How does a binder grip a surface where greasy side chains lie among charged ones? This site on an IstB-like ATP binding protein from Actinomycetes mixes exposed hydrophobic residues on helices and strands with arginines, a lysine and several acids. Our binder, a nanobody, meets it with three loops, CDR1 to CDR3.

Target sequence: MPNGKTFGSWKSELSSIPQATQNALGTLEWVSRRENCVISGPSGTGKRHFIEALCHQAIDADLRVSWFTLETLAATFGRAHVDGSVAWTIAKICRSDIIVVDDIGLLPVGHETAEAFYRLVDAAYERRSLAVTSNIHPSGFDTIMPKTMATATVDRLMRHAHMVETSG

Starting nanobody: QVQLVETGGGLVQAGGSLRLSCAASGNIFFINSMGWFRQAPGKQRELVAAIAIIGKTKYADSVKGRFTISRDNTKGSVYLQMNSLKPEDTAVYYCAAGPFGLRYRNFEYWGRGTQVTVSS

Backbone model:
């Protein structure tokens, strides 16, 4: 979950993200073009801080931001499944300008969680911007979810994406 | 479906303090914005303070420096610390939550309200 990080607290020179990339993503022009931002790298390398800072700027610009972890996304869809409201839940999330999915993790996920993530990525494809943080490179998503879903998800997620890798 | 329950209202003398709490239940992971609004008799409901899941805050000018909003994202709770209370702060205070940003239009879930009365 976010903990209040902004660009005011961001130390750009200590980050492994190139300054030009930081500047380009900070303009939020990628959001108006319906492109995605995907940040991967080890825990503690500033991925969440950077995405939080981008979202702080987005809210200043009156953009709509939704924030999920993979766990909270799965919980949201699990409740929607019981209620028969999955399509409406996806449509509601996709009213956002930026949809954050944080903490794509080191652990395998269940089929329902993988399906929820795929459905969200597919629904947002070319229509809304996703901002994703991950401990693993997207090429490795088949290690945490079923291969067919991983392939379909990555194809859509990365088609129009700014891929950023962080290091310690 | 999200339900919001306010606590902490009551009667206080001018200059005093109160802390309002609001607990969300239901699909709390869908909540990205939480806030407090108030309505005095004969007036329209107005923003007091709001806070986004990323910690960005917004305050009404009339409460800046006196009120502080905070939240616990894991519990789905939001709090309003109200210091230096004035009789003009007397109102029903409503907790609100929504899936997006801090504008009034983004608040889709509302509590039943808690009365705050500040006596002179």
């Amino acid at each position: 979950m976010p903990n209040g990080k902004t660009f005011g607290s961001w130390k750009s020179e200590l980050s492994s993200i190139p300054q030009a990339t930081q500047n380009a993503l900070g303009t939020l022009e990628w959001v108006s073009r319906r492109e995605n931002c995907v940040i991967s790298g080890p825990s503690g390398t500033g991925k969440r801080h950077f995405i939080e800072a981008l979202c702080h700027q987005a809210i200043d610009a009156d953009l709509r931001v939704s924030w999920f972890t993979l766990e909270t996304l799965a919980a949201t869809f699990g409740r929607a499944h019981v209620d028969g409201s999955v399509a409406w839940t996806i449509a509601k999330i996709c009213r956002s300008d930026i949809i954050v999915v944080d903490d794509i993790g080191l652990l395998p996920v269940g089929h329902e969680t993988a399906e929820a993530f795929y459905r969200l990525v597919d629904a947002a494809y070319e229509r809304r911007s996703l901002a994703v943080t991950s401990n693993i490179h997207p090429s490795g998503f088949d290690t945490i979810m079923p291969k067919t879903m991983a392939t379909a998800t990555v194809d859509r997620l990365m088609r129009h994406a700014h891929m950023v890798e962080t290091s310690g | 479906q999200v339900q919001l329950v306010e606590t902490g209202g009551g009667l206080v003398q001018a200059g005093g303090s109160l802390r309002l709490s609001c607990a969300a239940s239901g699909n709390i992971f869908f909540i990205n914005s939480m806030g407090w609004f108030r309505q005095a008799p004969g007036k329209q409901r107005e923003l007091v303070a709001a806070i986004a899941i990323i910690g960005k805050t917004k305050y009404a000018d009339s409460v800046k420096g006196r009120f502080t909003i905070s939240r616990d994202n894991t519990k789905g709770s939001v709090y309003l610390q109200m210091n230096s209370l004035k009789p003009e702060d007397t109102a029903v205070y409503y907790c609100a939550a929504g899936p997006f940003g801090l504008r009034y239009r983004n608040f889709e879930y509302w509590g039943r309200g808690t009365q705050v009365t500040v006596s002179s």

All structures and binding outcomes here are computed by a model, not measured. Numbering runs sequentially along each chain, without an antibody scheme. Each step changes the template, the best design so far, and every changed residue is the nanobody's.

## Alanine to phenylalanine

What does A52F do in CDR2? It is predicted to bind far better. The alanine only grazes target I59, while the ring rests against both I59 and V65, probably covering hydrophobic surface that a methyl group cannot reach. Nearby, binder I54 trades target C55 and I59 for E52. A52F enters the template.

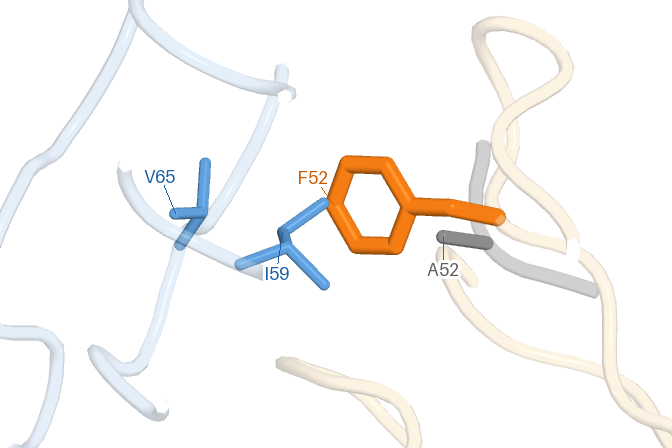
A52F beside target I59 and V65, with the old side chain gray, the new one orange and target residues blue. Dashes in these pictures mark polar contacts in a single prediction; the text follows the consensus of the predictions, so the two can differ.

## Threonine at 106

How does N106T fare in CDR3? It underperforms in silico and is dropped. The asparagine brushes target R64, whereas threonine finds no lasting partner. Binder F100 also exchanges target S96 for V65, but these small shifts do not clearly explain the loss.

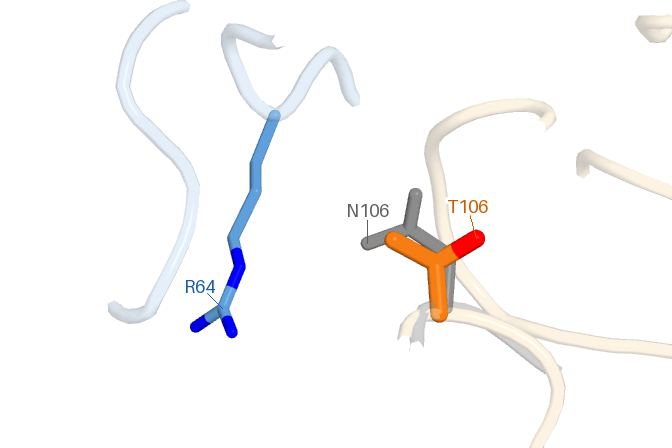
N106T with target R64.

## An acid and a lysine

What happens with I53E/R105K? The pair ranks worse, so the template stays. In CDR2, glutamate still lies against target W67, but puts a charge where isoleucine offered hydrocarbon. In CDR3, lysine forms a salt bridge with target D62, whereas arginine sat near the like charge of R64. This step alone cannot separate their effects.

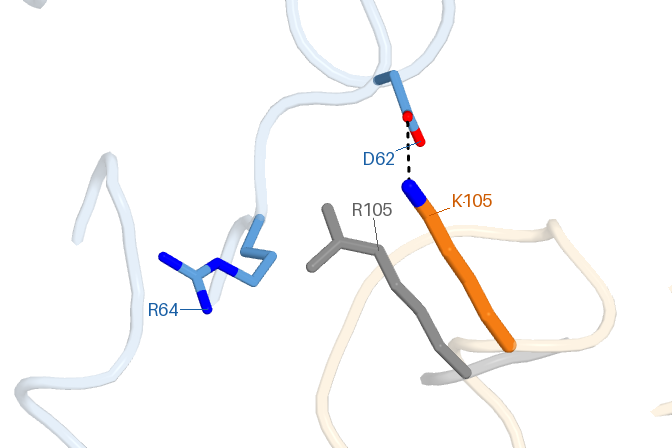
R105K, from the paired change, with target D62 and R64.

## The lysine alone

And R105K by itself? It ranks about the same and is not kept. The D62 bridge forms again, and binder F30 picks up target W88, without a net benefit. That points to I53E as the previous step's problem, perhaps because a carboxylate is costly to shield from water against tryptophan.

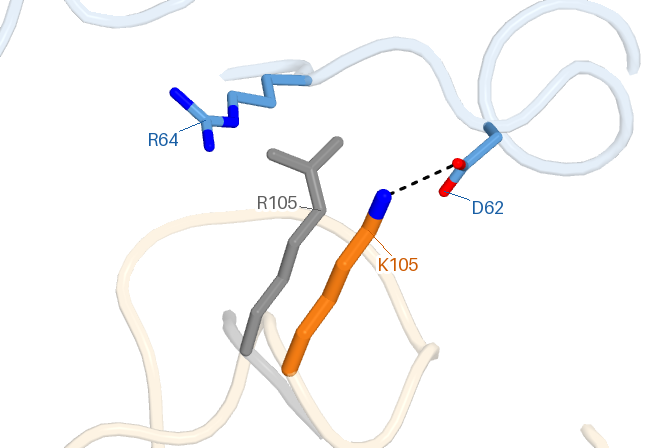
R105K alone, with target D62 and R64.

## Positions 52, 56 and 106

Where does F52I/K56N/N106Y lead? By the model, it is far less likely to bind. Isoleucine hardly reaches target I59 and misses V65. N56, in CDR2, hydrogen bonds to target H56 but gives up the lysine's I59 contact and D60 salt bridge. Y106 leans on target R64 and bonds to the D62 backbone. With binder L102 also leaving I59, thinner hydrophobic coverage is a plausible cause. The template stands.

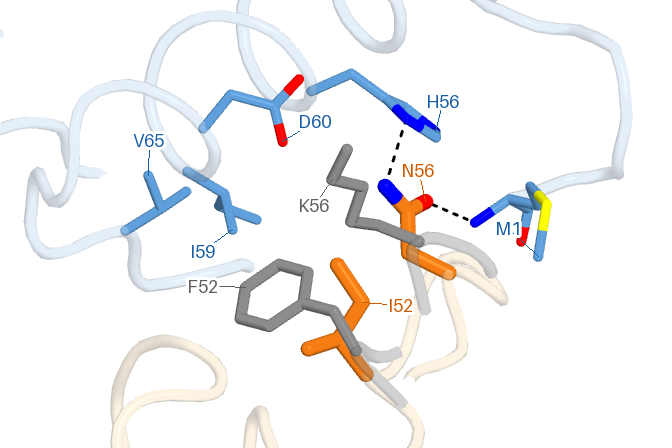
K56N and F52I with target M1, H56, I59, D60 and V65.

## Histidine and leucine

What about N27H/F52L? Predicted binding is far worse, and neither change is kept. In CDR1, histidine stays against target R79 while moving the asparagine's hydrogen bond from R79 to D83. Leucine holds target I59 but loses V65. The missing ring is again a suspect, though the histidine could contribute.

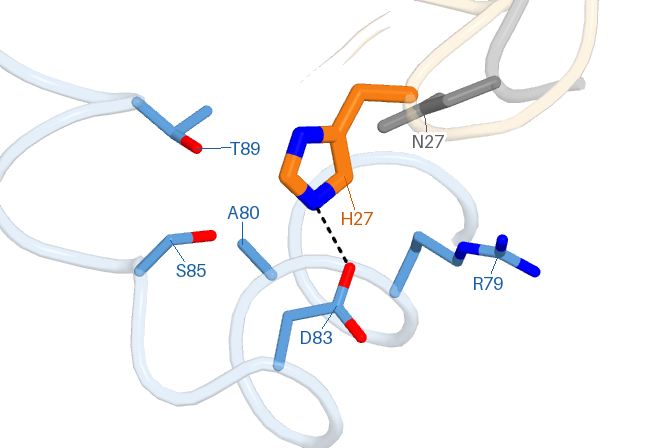
N27H with target R79, A80, D83, S85 and T89.

## Threonine at 56

Does K56T matter? It ranks level with the template, which stays. Threonine keeps the contacts with target H56 and I59, and replaces the D60 salt bridge with a hydrogen bond to H56. The bridge therefore looks replaceable.

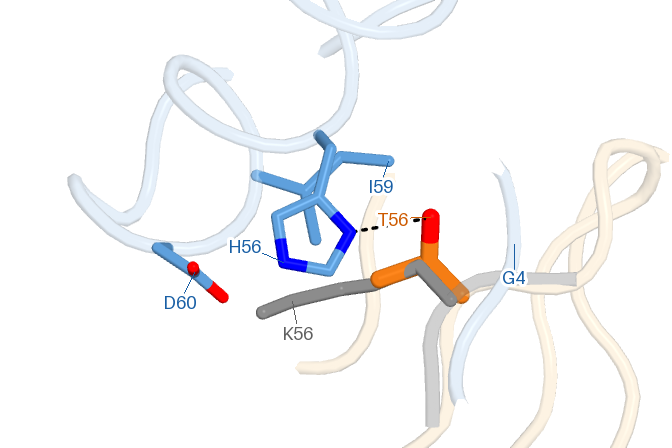
K56T with target G4, H56, I59 and D60.

## Glycine to serine

What comes of G55S in CDR2? Predicted binding is essentially unchanged, and glycine remains. Both residues merely skim target N3 and G4, and serine loses a faint touch on H56. The added hydroxyl seems to find little to do.

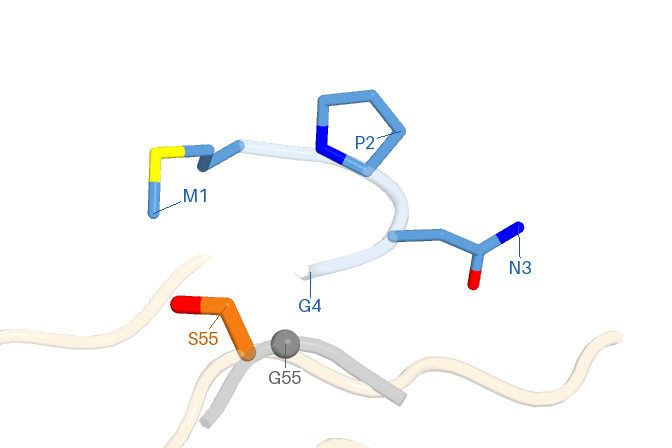
G55S with target M1, P2, N3 and G4.

## Serine and two isoleucines

How does N32S/F52I/L102I perform? It ranks far worse and is discarded. The model cannot place this nanobody reliably, so only the old contacts can guide us. N32, in CDR1, hydrogen bonds to the backbone of target W67, while F52 and CDR3's L102 both cover I59. Disturbing all three may remove too much support.

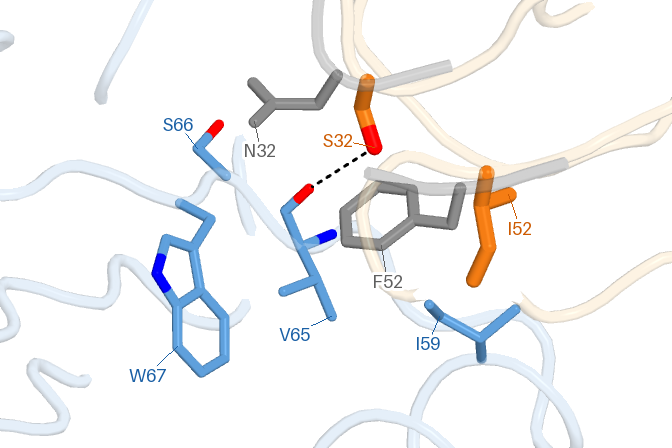
N32S and F52I with target I59, V65, S66 and W67.

## One change per loop

What does F30P/I54T/E108L bring? The variant is predicted to bind worse, leaving the template in place. F30 spans target T76, T89, K92 and I93, whereas proline touches only F68. Threonine keeps I54's partners, target E52, H56 and W67, and adds a hydrogen bond to H56. Leucine forfeits E108's salt bridge with target K92 and finds no replacement. The losses at 30 or 108 could each be responsible.

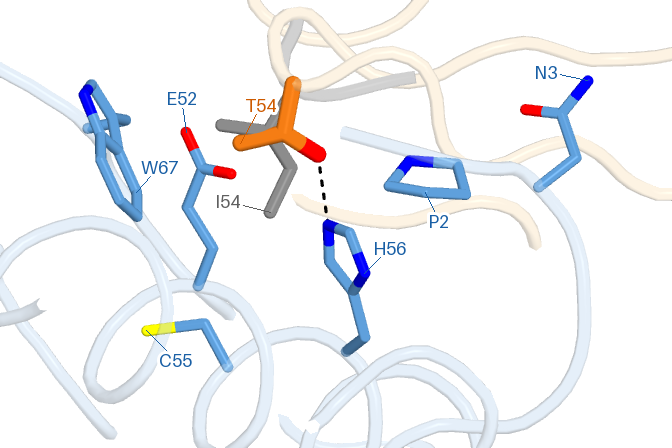
I54T with target P2, N3, E52, C55, H56 and W67.

## Asparagine, aspartate and glycine

And F52N/I54D/N106G? It underperforms badly in silico and is set aside. No trustworthy binding geometry emerges. Two hydrophobic CDR2 residues turn polar, one of them becoming an acid where I54 touches the acidic target E52, and glycine removes the side chain near R64. Lost packing and charge repulsion are reasonable guesses.

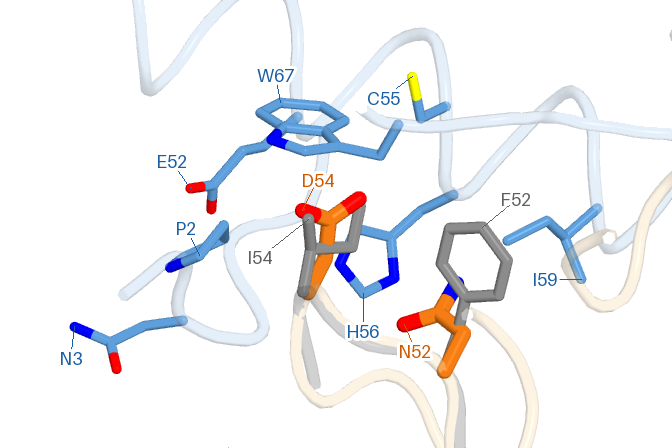
I54D and F52N, laid onto the template's pose, with target P2, N3, E52, C55, H56, I59 and W67.

## Two tyrosines

How does the model judge I53Y/F100Y? It finds the pair more likely to bind, and both join the template. Y53 takes over isoleucine's place against target W67, pairing two aromatics. In CDR3, Y100 keeps phenylalanine's contacts with target R64, R95 and S96 and adds V65, although binder Y109 loses its hydrogen bond to K92. A ring with a polar tip may suit these mixed surroundings, but neither change is tested alone.

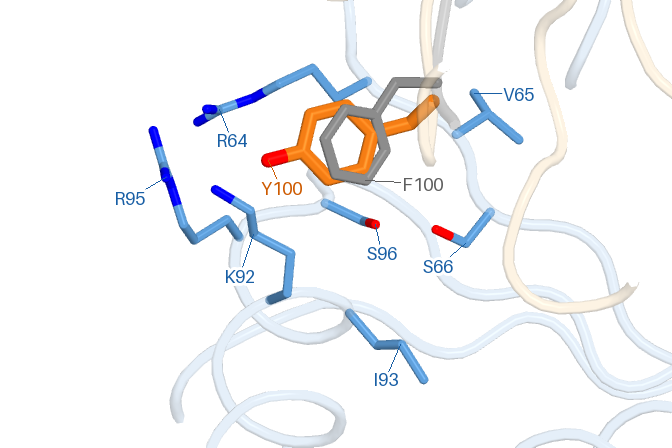
F100Y with target R64, V65, S66, K92, I93, R95 and S96.

## Tryptophan and histidine

What is the effect of I54W/R103H? The ranking holds about steady, so neither is adopted. Tryptophan adds target C55 and H56 to isoleucine's E52 and W67. In CDR3, histidine still touches target D62 but lacks arginine's salt bridge. A gain and a loss may cancel, or both may matter little.

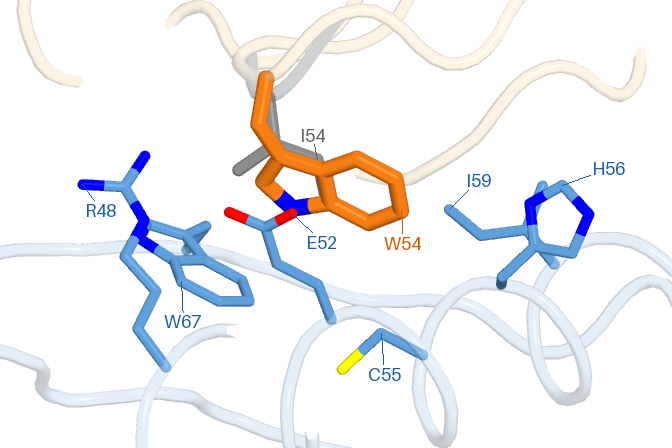
I54W with target R48, E52, C55, H56, I59 and W67.

## Glycine to glutamate

What does G101E do in CDR3? It is predicted to bind far worse and is rejected. Glycine sits just within reach of target V65, while glutamate makes no stable contact. The losses spread: binder N32 stops packing against target W67, F52 loses V65, and I54 loses target E52. Glycine's small size or backbone freedom may be what lets the loops settle.

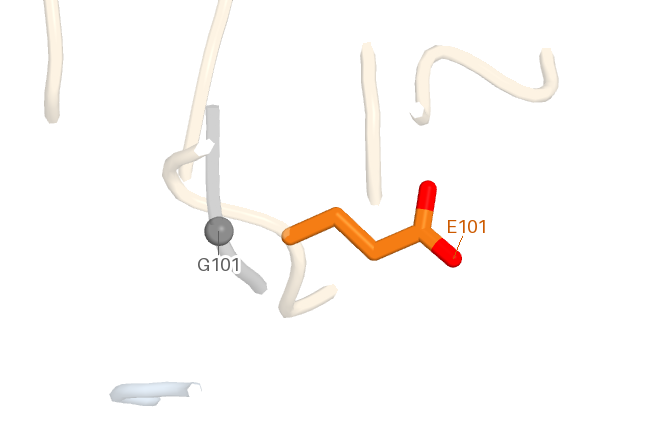
G101E, with no target residue close enough to draw.

## Positions 30, 102 and 106

How does F30L/L102F/N106D compare? It outperforms the template in silico, and all three are kept. Leucine retains target T76, W88 and I93 but releases T89 and K92. F102 puts a larger hydrophobe on I59, and D106 turns a glancing contact with target R64 into a salt bridge. Binder P99 gains a backbone hydrogen bond to S66, while R103 loses its D62 bridge and sits near R64's like charge. The ring and the acid both make chemical sense, but their shares are unknown.

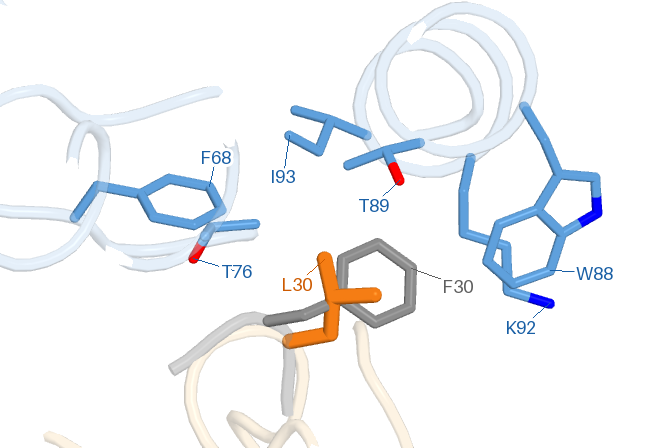
F30L with target F68, T76, W88, T89, K92 and I93.

## What this target wants

The best design carries F30L/A52F/I53Y/F100Y/L102F/N106D and is predicted, with a confidently modelled interface, to bind far better than the start.

Final nanobody: QVQLVETGGGLVQAGGSLRLSCAASGNIFLINSMGWFRQAPGKQRELVAAIFYIGKTKYADSVKGRFTISRDNTKGSVYLQMNSLKPEDTAVYYCAAGPYGFRYRDFEYWGRGTQVTVSS

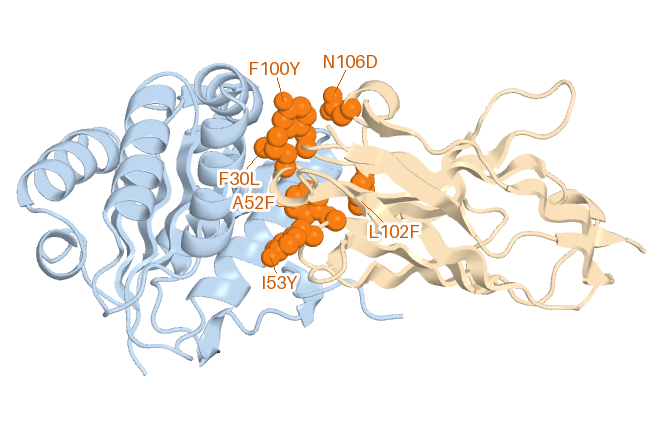
The final complex, with the target pale blue, the nanobody pale orange and side chains that differ from the start as orange spheres.

Above all, the predictions favor phenylalanine at binder position 52, spanning target I59 and V65. Every variant that replaces it ranks far worse, though always alongside other changes. With less certainty about each, they favor aromatics at 53 against W67, at 100 among R64, R95 and S96, and at 102 on I59, plus an acid at 106 facing R64.

The best design also keeps a hydrophobe at 30 against T76, W88 and I93, N32 bonded to the W67 backbone, and E108 paired with K92. Positions 55, 56 and 105 tolerate the single changes tried.

The predictions argue for keeping glycine at 101 and against glutamate there, threonine at 106 and, probably, an acid at 53. An extra salt bridge alone does not guarantee better predicted binding: the clearest gain comes from covering the target's exposed hydrophobic patch.